The starting design is a 119-residue nanobody (VHH) against a BolA-like protein from Dikarya. It sits with CDR1 and CDR2 against a helical face of the target and an adjoining loop, while CDR3 lies on the target's strands.

Target sequence: MASQTPIEDAIRQKITAALKPTTLDIHNDSHLHAHHEPMQGVTSKETHFRVIITSESFQSKMQAARHRLVYSLLKDELAQEGGIHALQLRTMTPEEEAKRKAQEAEAE

Starting nanobody: QLQLVETGGGLVKPGGSLRLSCVVSGFPIDDYQMAWVRQAPGKELEWVSSIFVHLGIIYYEDSVKGRFTISTDNAKNTLYLQMSSLKPEDTAVYYCARPGFGGDNGLYWGQGTQVTVSS

Computed backbone of the complex, before any changes:
């Protein structure tokens, strides 16, 4: 049974196993960054991702250390043919996520 | 206080070479994905090359493979793009970038450096 989204599935599986996130939002933006477009006849499937991760595992880690950790977890997906070309990360602790949501609510 | 400063652009004839540099301050490039992106007049922003510095993993867009080389000097916190066999289609403003939330178009990027390839 082959997945239609093997890279996204791998991101979800590996991040979940390693970080036990309370939020994990994975967005495949490859179609928005298909630089062979706008004369597009080919859709790039899984090369550009935005990933939002909330995990207690990020406690006491600076953003740089969090990024290194996630990149290391996804090393195979970054290295493989047709894999991740661009990985945009937002990494938060649950406390940081709560503060961010409160600030967003205030701005509305 | 992120700052990315590109230099090294200019006018060059087809077949020529240029080396772009990007001096980064505010974060260690070794800890992040870094990228070169470009925008030609009237076209969308295009990813040219990227590097996950810590892992040594490099990507190139097909149109530049074999002609462009991305590299870093971690001691100088500097990203490079060596461009050779330049074509008129490479004409664009080239930007040094770090992908990230809160950045413009999902990127933190510099002011750019113009590369013009013309007879």
């Amino acid at each position: 049974m082959a997945s239609q989204t093997p890279i996204e599935d791998a991101i979800r599986q590996k991040i979940t196993a390693a970080l036990k996130p309370t939020t994990l939002d994975i967005h495949n933006d490859s179609h928005l960054h298909a630089h062979h477009e706008p004369m597009q006849g080919v859709t790039s499937k899984e090369t550009h991702f935005r990933v939002i991760i909330t995990s207690e595992s990020f406690q006491s880690k600076m953003q740089a250390a969090r990024h290194r950790l996630v990149y290391s977890l996804l090393k195979d997906e970054l290295a493989q043919e047709g894999g991740i070309h661009a990985l945009q990360l937002r990494t938060m602790t649950p406390e940081e996520e709560a503060k961010r949501k409160a600030q967003e609510a205030e701005a509305e | 206080q992120l700052q990315l400063v590109e230099t090294g652009g200019g006018l060059v004839k087809p077949g020529g070479s240029l080396r772009l540099s990007c001096v980064v301050s505010g974060f260690p490039i070794d800890d992040y994905q870094m990228a070169w992106v470009r925008q030609a007049p009237g076209k969308e922003l295009e990813w040219v090359s990227s590097i996950f510095v810590h892992l040594g993993i490099i990507y190139y867009e097909d149109s530049v493979k074999g002609r462009f080389t991305i590299s870093t000097d971690n001691a100088k916190n500097t990203l490079y793009l060596q461009m050779s066999s330049l074509k008129p289609e490479d004409t664009a403003v080239y930007y040094c970038a770090r992908p990230g939330f809160g950045g413009d178009n999902g990127l933190y990027w510099g002011q750019g450096t113009q590369v013009t390839v013309s007879s």

All structures and outcomes here are computed, not measured, and real binding may differ. Numbering is sequential along each chain.

Binder Asp30 and Asp31 form salt bridges with target Arg68, and binder Tyr32 rests on the same helix. Binder Gln33 hydrogen-bonds to target Tyr71, His85 and Leu87. Hydrophobic CDR2 residues cover target Tyr71 and Leu78, and binder Phe101 lies among target Arg50, Ile52 and Arg90.

In round 1, G100S/G102D is predicted to bind better and becomes the parent sequence. Binder Asp102 forms salt bridges with target Arg90 and Arg100, while the backbone hydrogen bond to target Gln88 passes from binder position 100 to Gly106. Charge pairing is a plausible cause, though neither replacement is tested alone.

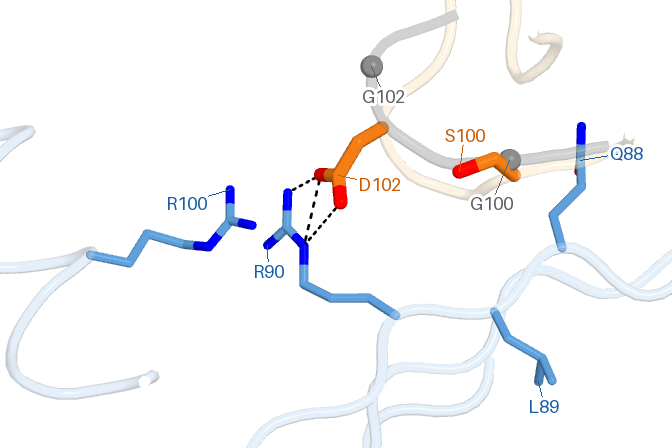
G100S/G102D, with old side chains in gray, new ones in orange, and target Gln88, Leu89, Arg90 and Arg100 in blue. The close-ups each come from a single predicted structure, whose polar contacts are dashed; the text goes by what most predictions agree on, which may be fewer bonds.

Round 2, Y32L/D102E, is disfavored by the calculation. Binder Tyr32 lies against target Ala64 and His67 and hydrogen-bonds to the Ala64 backbone; leucine does neither. Glutamate keeps the negative charge but pairs only with target Arg90, so either change could be responsible.

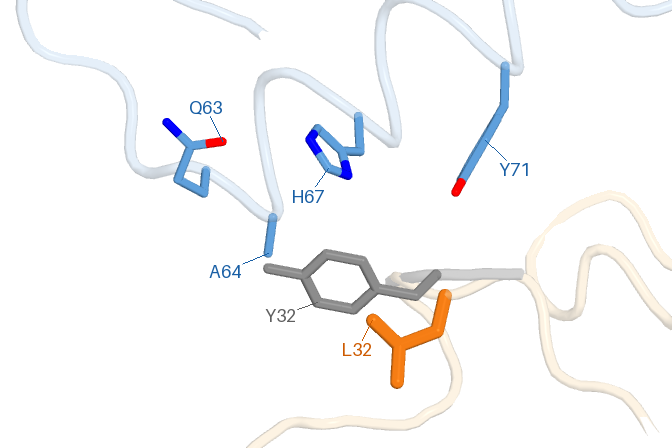
Y32L beside target Ala64, His67 and Tyr71.

With Q33I/H54D in round 3, the modelled interface deteriorates sharply. The binder cannot be placed reliably, so its new contacts are unknown. Isoleucine cannot make the side-chain hydrogen bonds of binder Gln33, and aspartate lacks the ring that binder His54 sets against target Arg68 and Tyr71.

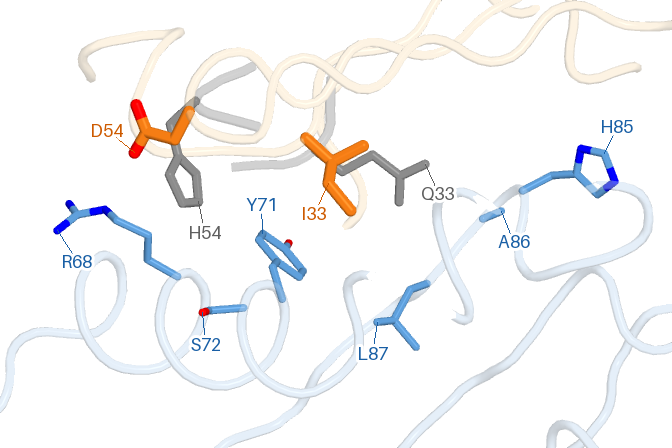
Q33I/H54D with target Arg68, Tyr71, His85 and Leu87.

Round 4 tries Y32A alone, which is predicted to weaken binding. Alanine loses the contacts with target Ala64 and His67, and the backbone of binder Gln33 no longer bonds to target Tyr71. The aromatic ring probably both covers the helix and positions its neighbor.

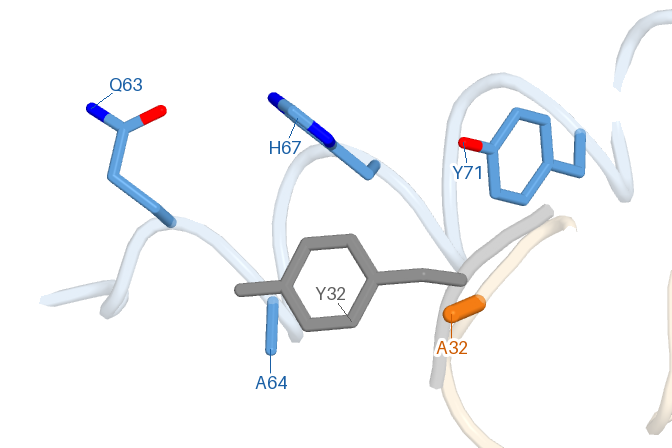
Y32A near target Ala64, His67 and Tyr71.

The calculation strongly disfavors Q33I/L55I in round 5. Again no dependable placement emerges. The replacement shared with round 3 casts suspicion on binder Ile33, although altering binder Leu55, which rests on target Tyr71, may contribute.

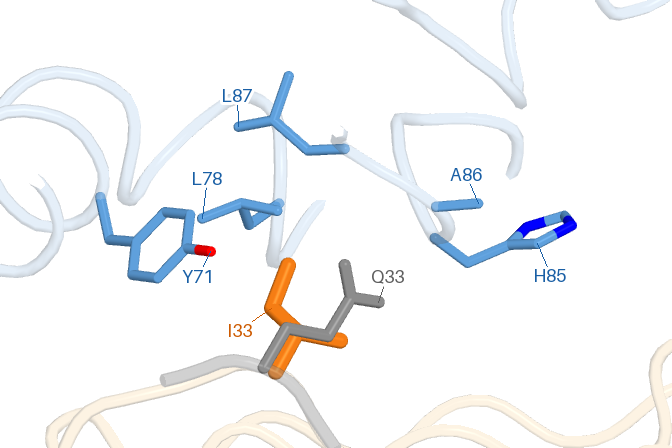
Q33I among target Tyr71, Leu78, His85 and Leu87.

In round 6, D30L/G106H is predicted to bind much worse. Neither new residue keeps a consistent contact: leucine gives up the salt bridge to target Arg68, and histidine the backbone bond to target Gln88. Glycine may permit a CDR3 shape that histidine cannot adopt.

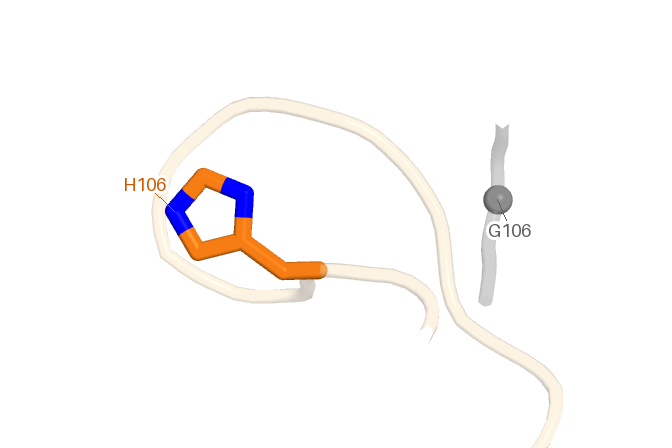
G106H, with the old binder overlaid on the new pose and no target residue near enough to draw.

Round 7 brings Y32W/D102T, and the modelled interface deteriorates. Tryptophan still covers target Ala64 and His67 but lacks tyrosine's hydrogen bond. Neutral threonine loses the salt bridges to target Arg90 and Arg100, which new CDR3 contacts with target Gln88 apparently do not offset.

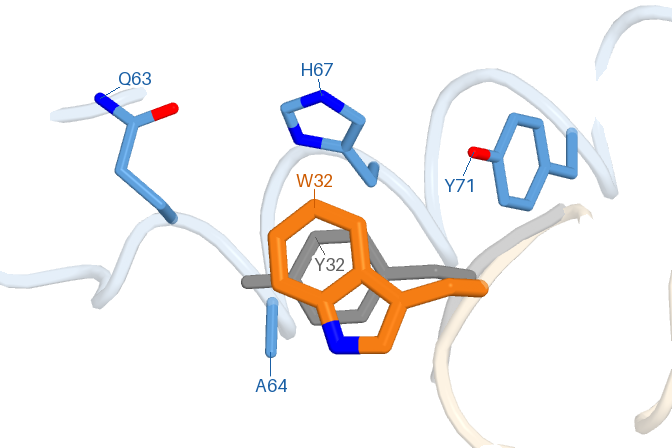
Y32W beside target Ala64, His67 and Tyr71.

Q33L/D102P, in round 8, is heavily disfavored by the calculation. Leucine touches target Tyr71 but has no amide to bond with the backbone of target His85 and Leu87. Proline removes the salt bridges of binder Asp102, although binder Asp104 takes over the pairing with target Arg90.

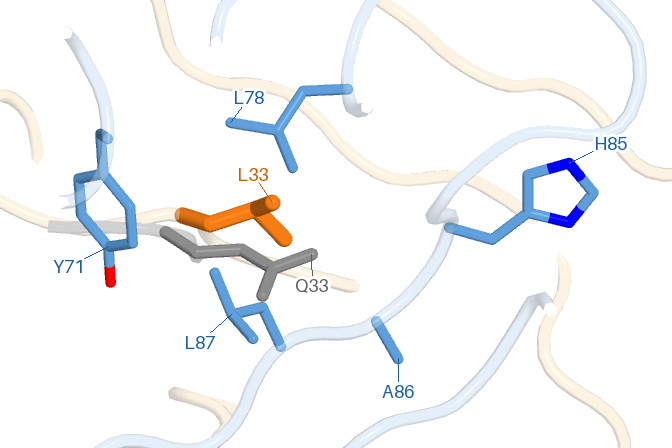
Q33L with target Tyr71, Leu78, His85 and Leu87.

Round 9, S100H/F101D, is predicted to weaken binding. Histidine, like serine, only grazes the target. Aspartate loses phenylalanine's packing on the strands and its backbone pairing with target Leu89. A carboxylate probably suits the nonpolar surface around target Ile52 poorly, despite the flanking arginines.

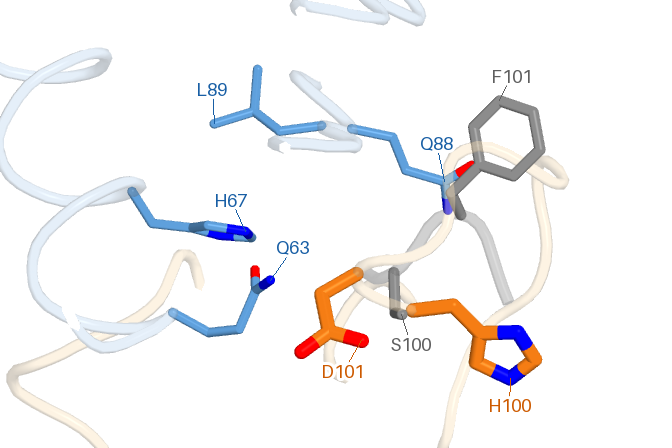
S100H/F101D near target Gln63, His67, Gln88 and Leu89, with the old binder overlaid on the new pose.

In round 10, I57T/F101S is predicted to bind worse. Threonine hardly reaches target Leu78 and Ala79, which isoleucine covers. Serine keeps the backbone pairing with target Leu89 but no longer packs against target Ile52. Reduced nonpolar contact at either site could explain the result.

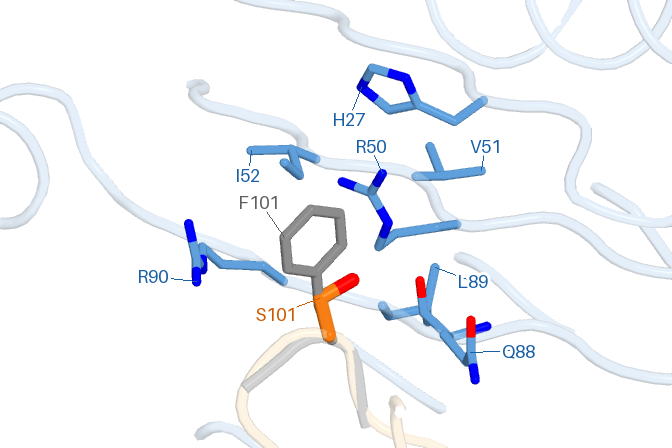
F101S among target Arg50, Ile52, Leu89 and Arg90.

Round 11 introduces Q33N/I57M, and the modelled interface deteriorates greatly. Methionine retains the contacts with target Leu78 and Ala79. Asparagine, one carbon shorter than glutamine, still bonds to target Leu87 but misses His85, suggesting that reach matters as well as the amide. The pair does not isolate that effect.

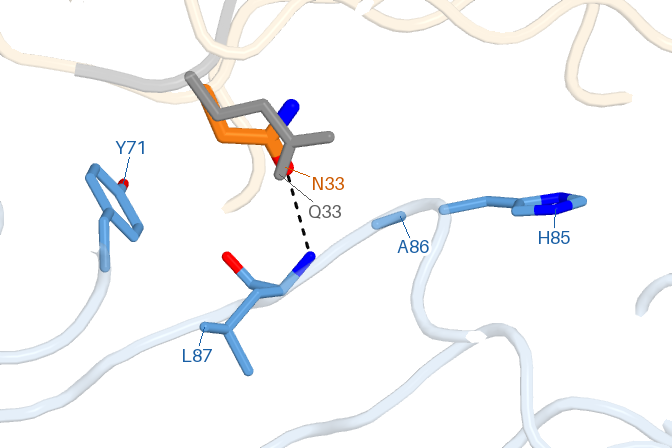
Q33N with target Tyr71, His85, Ala86 and Leu87.

The calculation strongly disfavors D31Y/Y32M in round 12. The CDR1 salt bridges to target Arg68 disappear, and neither new residue packs against target Ala64. Binder Gln33 also loses its bond to target Tyr71, as though the loop sits differently.

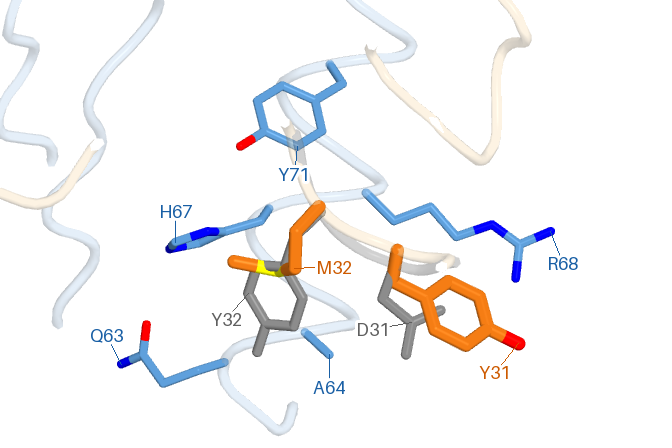
D31Y/Y32M beside target Ala64, His67, Arg68 and Tyr71.

Round 13, Y32F, leaves predicted binding about the same, and the parent sequence keeps tyrosine. Phenylalanine covers target Ala64 and His67 without the hydrogen bond. Set beside round 4, this implies that the ring matters more than the hydroxyl.

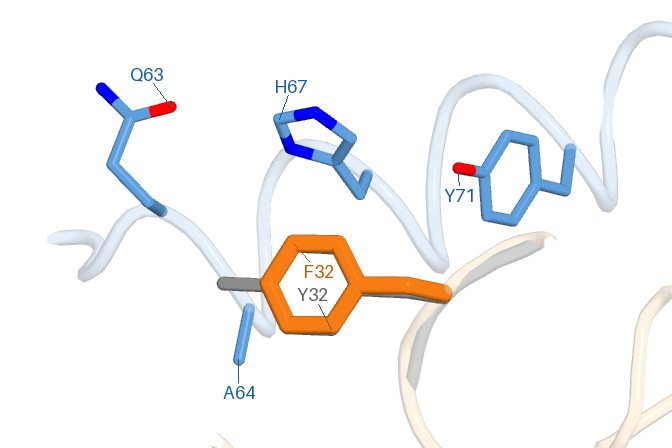
Y32F near target Ala64, His67 and Tyr71.

In round 14, H54F/P99F is predicted to bind far worse. Binder Phe54 keeps histidine's contact with target Arg68 but not with Tyr71. Binder Phe99 gains packing on target Ala86 and Gln88, yet binder Trp47 and Gln33 lose contacts, so the added bulk may disturb the surrounding fit.

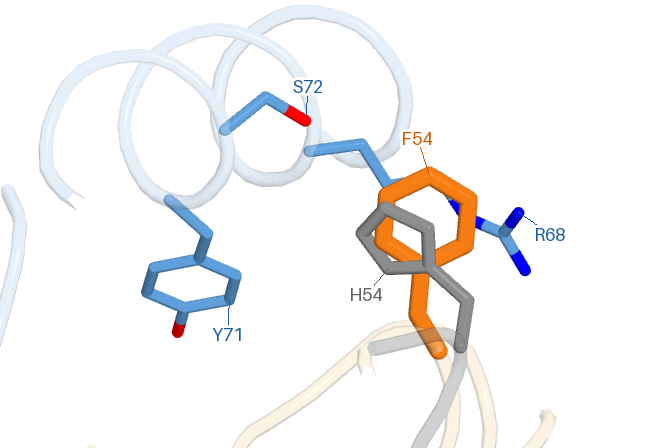
H54F with target Arg68, Tyr71 and Ser72.

P99S alone, in round 15, is predicted to weaken binding greatly. Both residues merely brush target Leu87 and Gln88, so direct contacts do not explain this. Binder Tyr32, Gln33 and Asp102 each lose an interaction, suggesting that proline's rigidity helps position the loops.

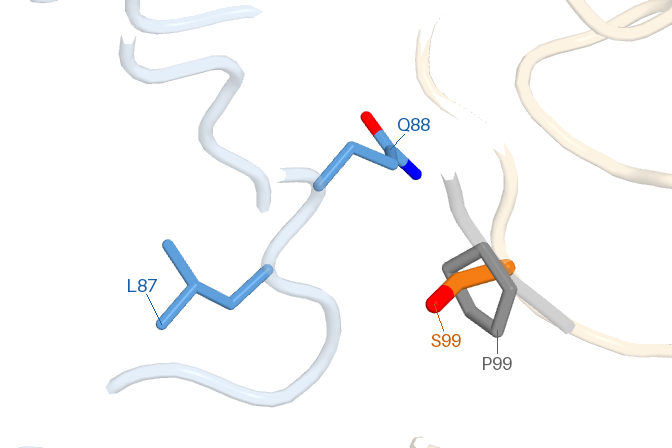
P99S beside target Leu87 and Gln88.

With D30S/H54F in round 16, the modelled interface deteriorates severely. Serine gives up the salt bridge to target Arg68. As in round 14, target Tyr71 loses both its packing with binder position 54 and its bond to binder Gln33, which hints at a problem with the shared phenylalanine.

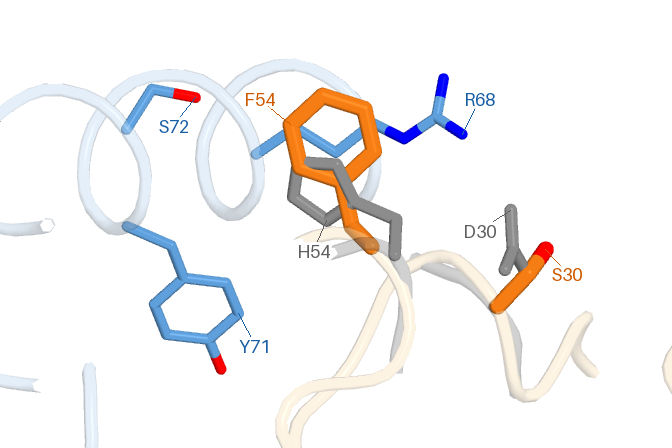
D30S/H54F near target Arg68, Tyr71 and Ser72.

Round 17, D31S/L55V, is strongly favored by the calculation and becomes the parent sequence. Serine hydrogen-bonds to target Arg68, valine extends leucine's contact with target Tyr71 to Ser72 and Lys75, and binder His54 now bonds to target Ser72. The CDR1 salt bridges to target Arg68 are gone, so a closer fit of smaller side chains may outweigh charge pairing here. Neither replacement can be credited alone.

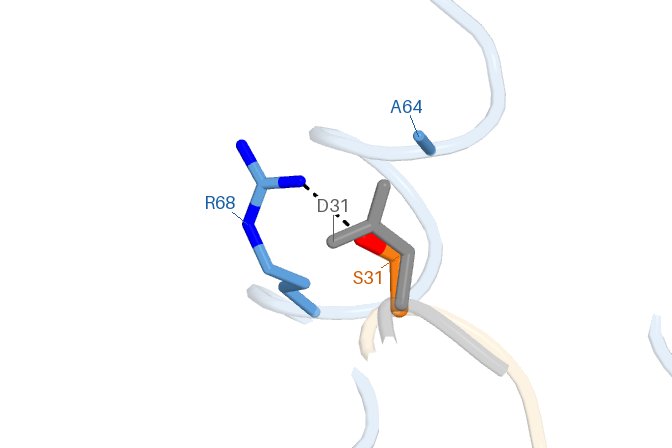
D31S beside target Ala64 and Arg68.

In round 18, F101V is predicted to strengthen binding and is carried forward. Valine keeps the contacts with target Arg50, Ile52 and Arg90 and the backbone pairing with Leu89, and adds packing on target Gln88 and Leu89. Its branched shape favors an extended backbone, which probably suits pairing with a strand.

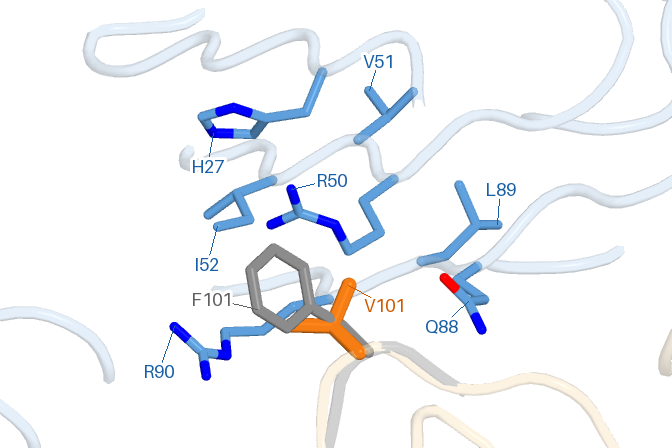
F101V among target Arg50, Ile52, Gln88, Leu89 and Arg90.

Round 19, S50E/D102R, is predicted to bind much worse than this parent sequence. Glutamate loses serine's hydrogen bond to the backbone of target His85. Arginine replaces the salt bridges of binder Asp102 with a positive charge beside target Arg90, where repulsion is likely.

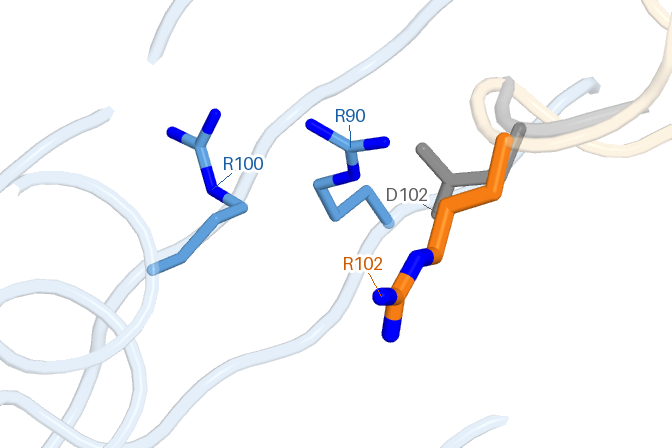
D102R with target Arg90 and Arg100.

The best design overall comes from round 18. It carries D31S/L55V/G100S/F101V/G102D and is predicted to bind far better than the start.

Final nanobody: QLQLVETGGGLVKPGGSLRLSCVVSGFPIDSYQMAWVRQAPGKELEWVSSIFVHVGIIYYEDSVKGRFTISTDNAKNTLYLQMSSLKPEDTAVYYCARPSVDGDNGLYWGQGTQVTVSS

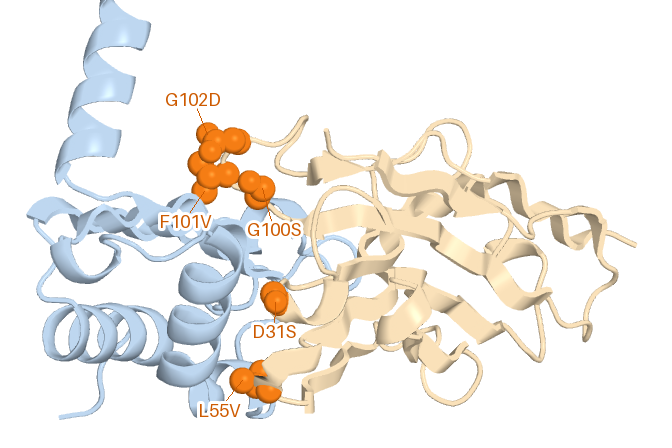
The final complex, with the target in pale blue, the binder in pale orange and side chains that differ from the start as orange spheres.

On the target's helical face, the predictions favor tyrosine or phenylalanine at binder position 32 and the compact pair Ser31 and Val55. Binder Gln33 bridges from the helix to the backbone of target His85 and Leu87, and every variant replacing it fares far worse, though always alongside another change. The best design also keeps binder Ser50 and His54 for hydrogen bonds, and Phe52 and Ile57 for nonpolar packing.

Along the strands, the predictions favor binder Pro99, a compact hydrophobic valine at 101, aspartate at 102 facing target Arg90 and Arg100, and a retained Gly106. They argue against removing the ring at binder position 32 or the proline at 99. Less directly, the paired replacements warn against phenylalanine at 54, polar residues at 101, and a neutral or positive side chain at 102.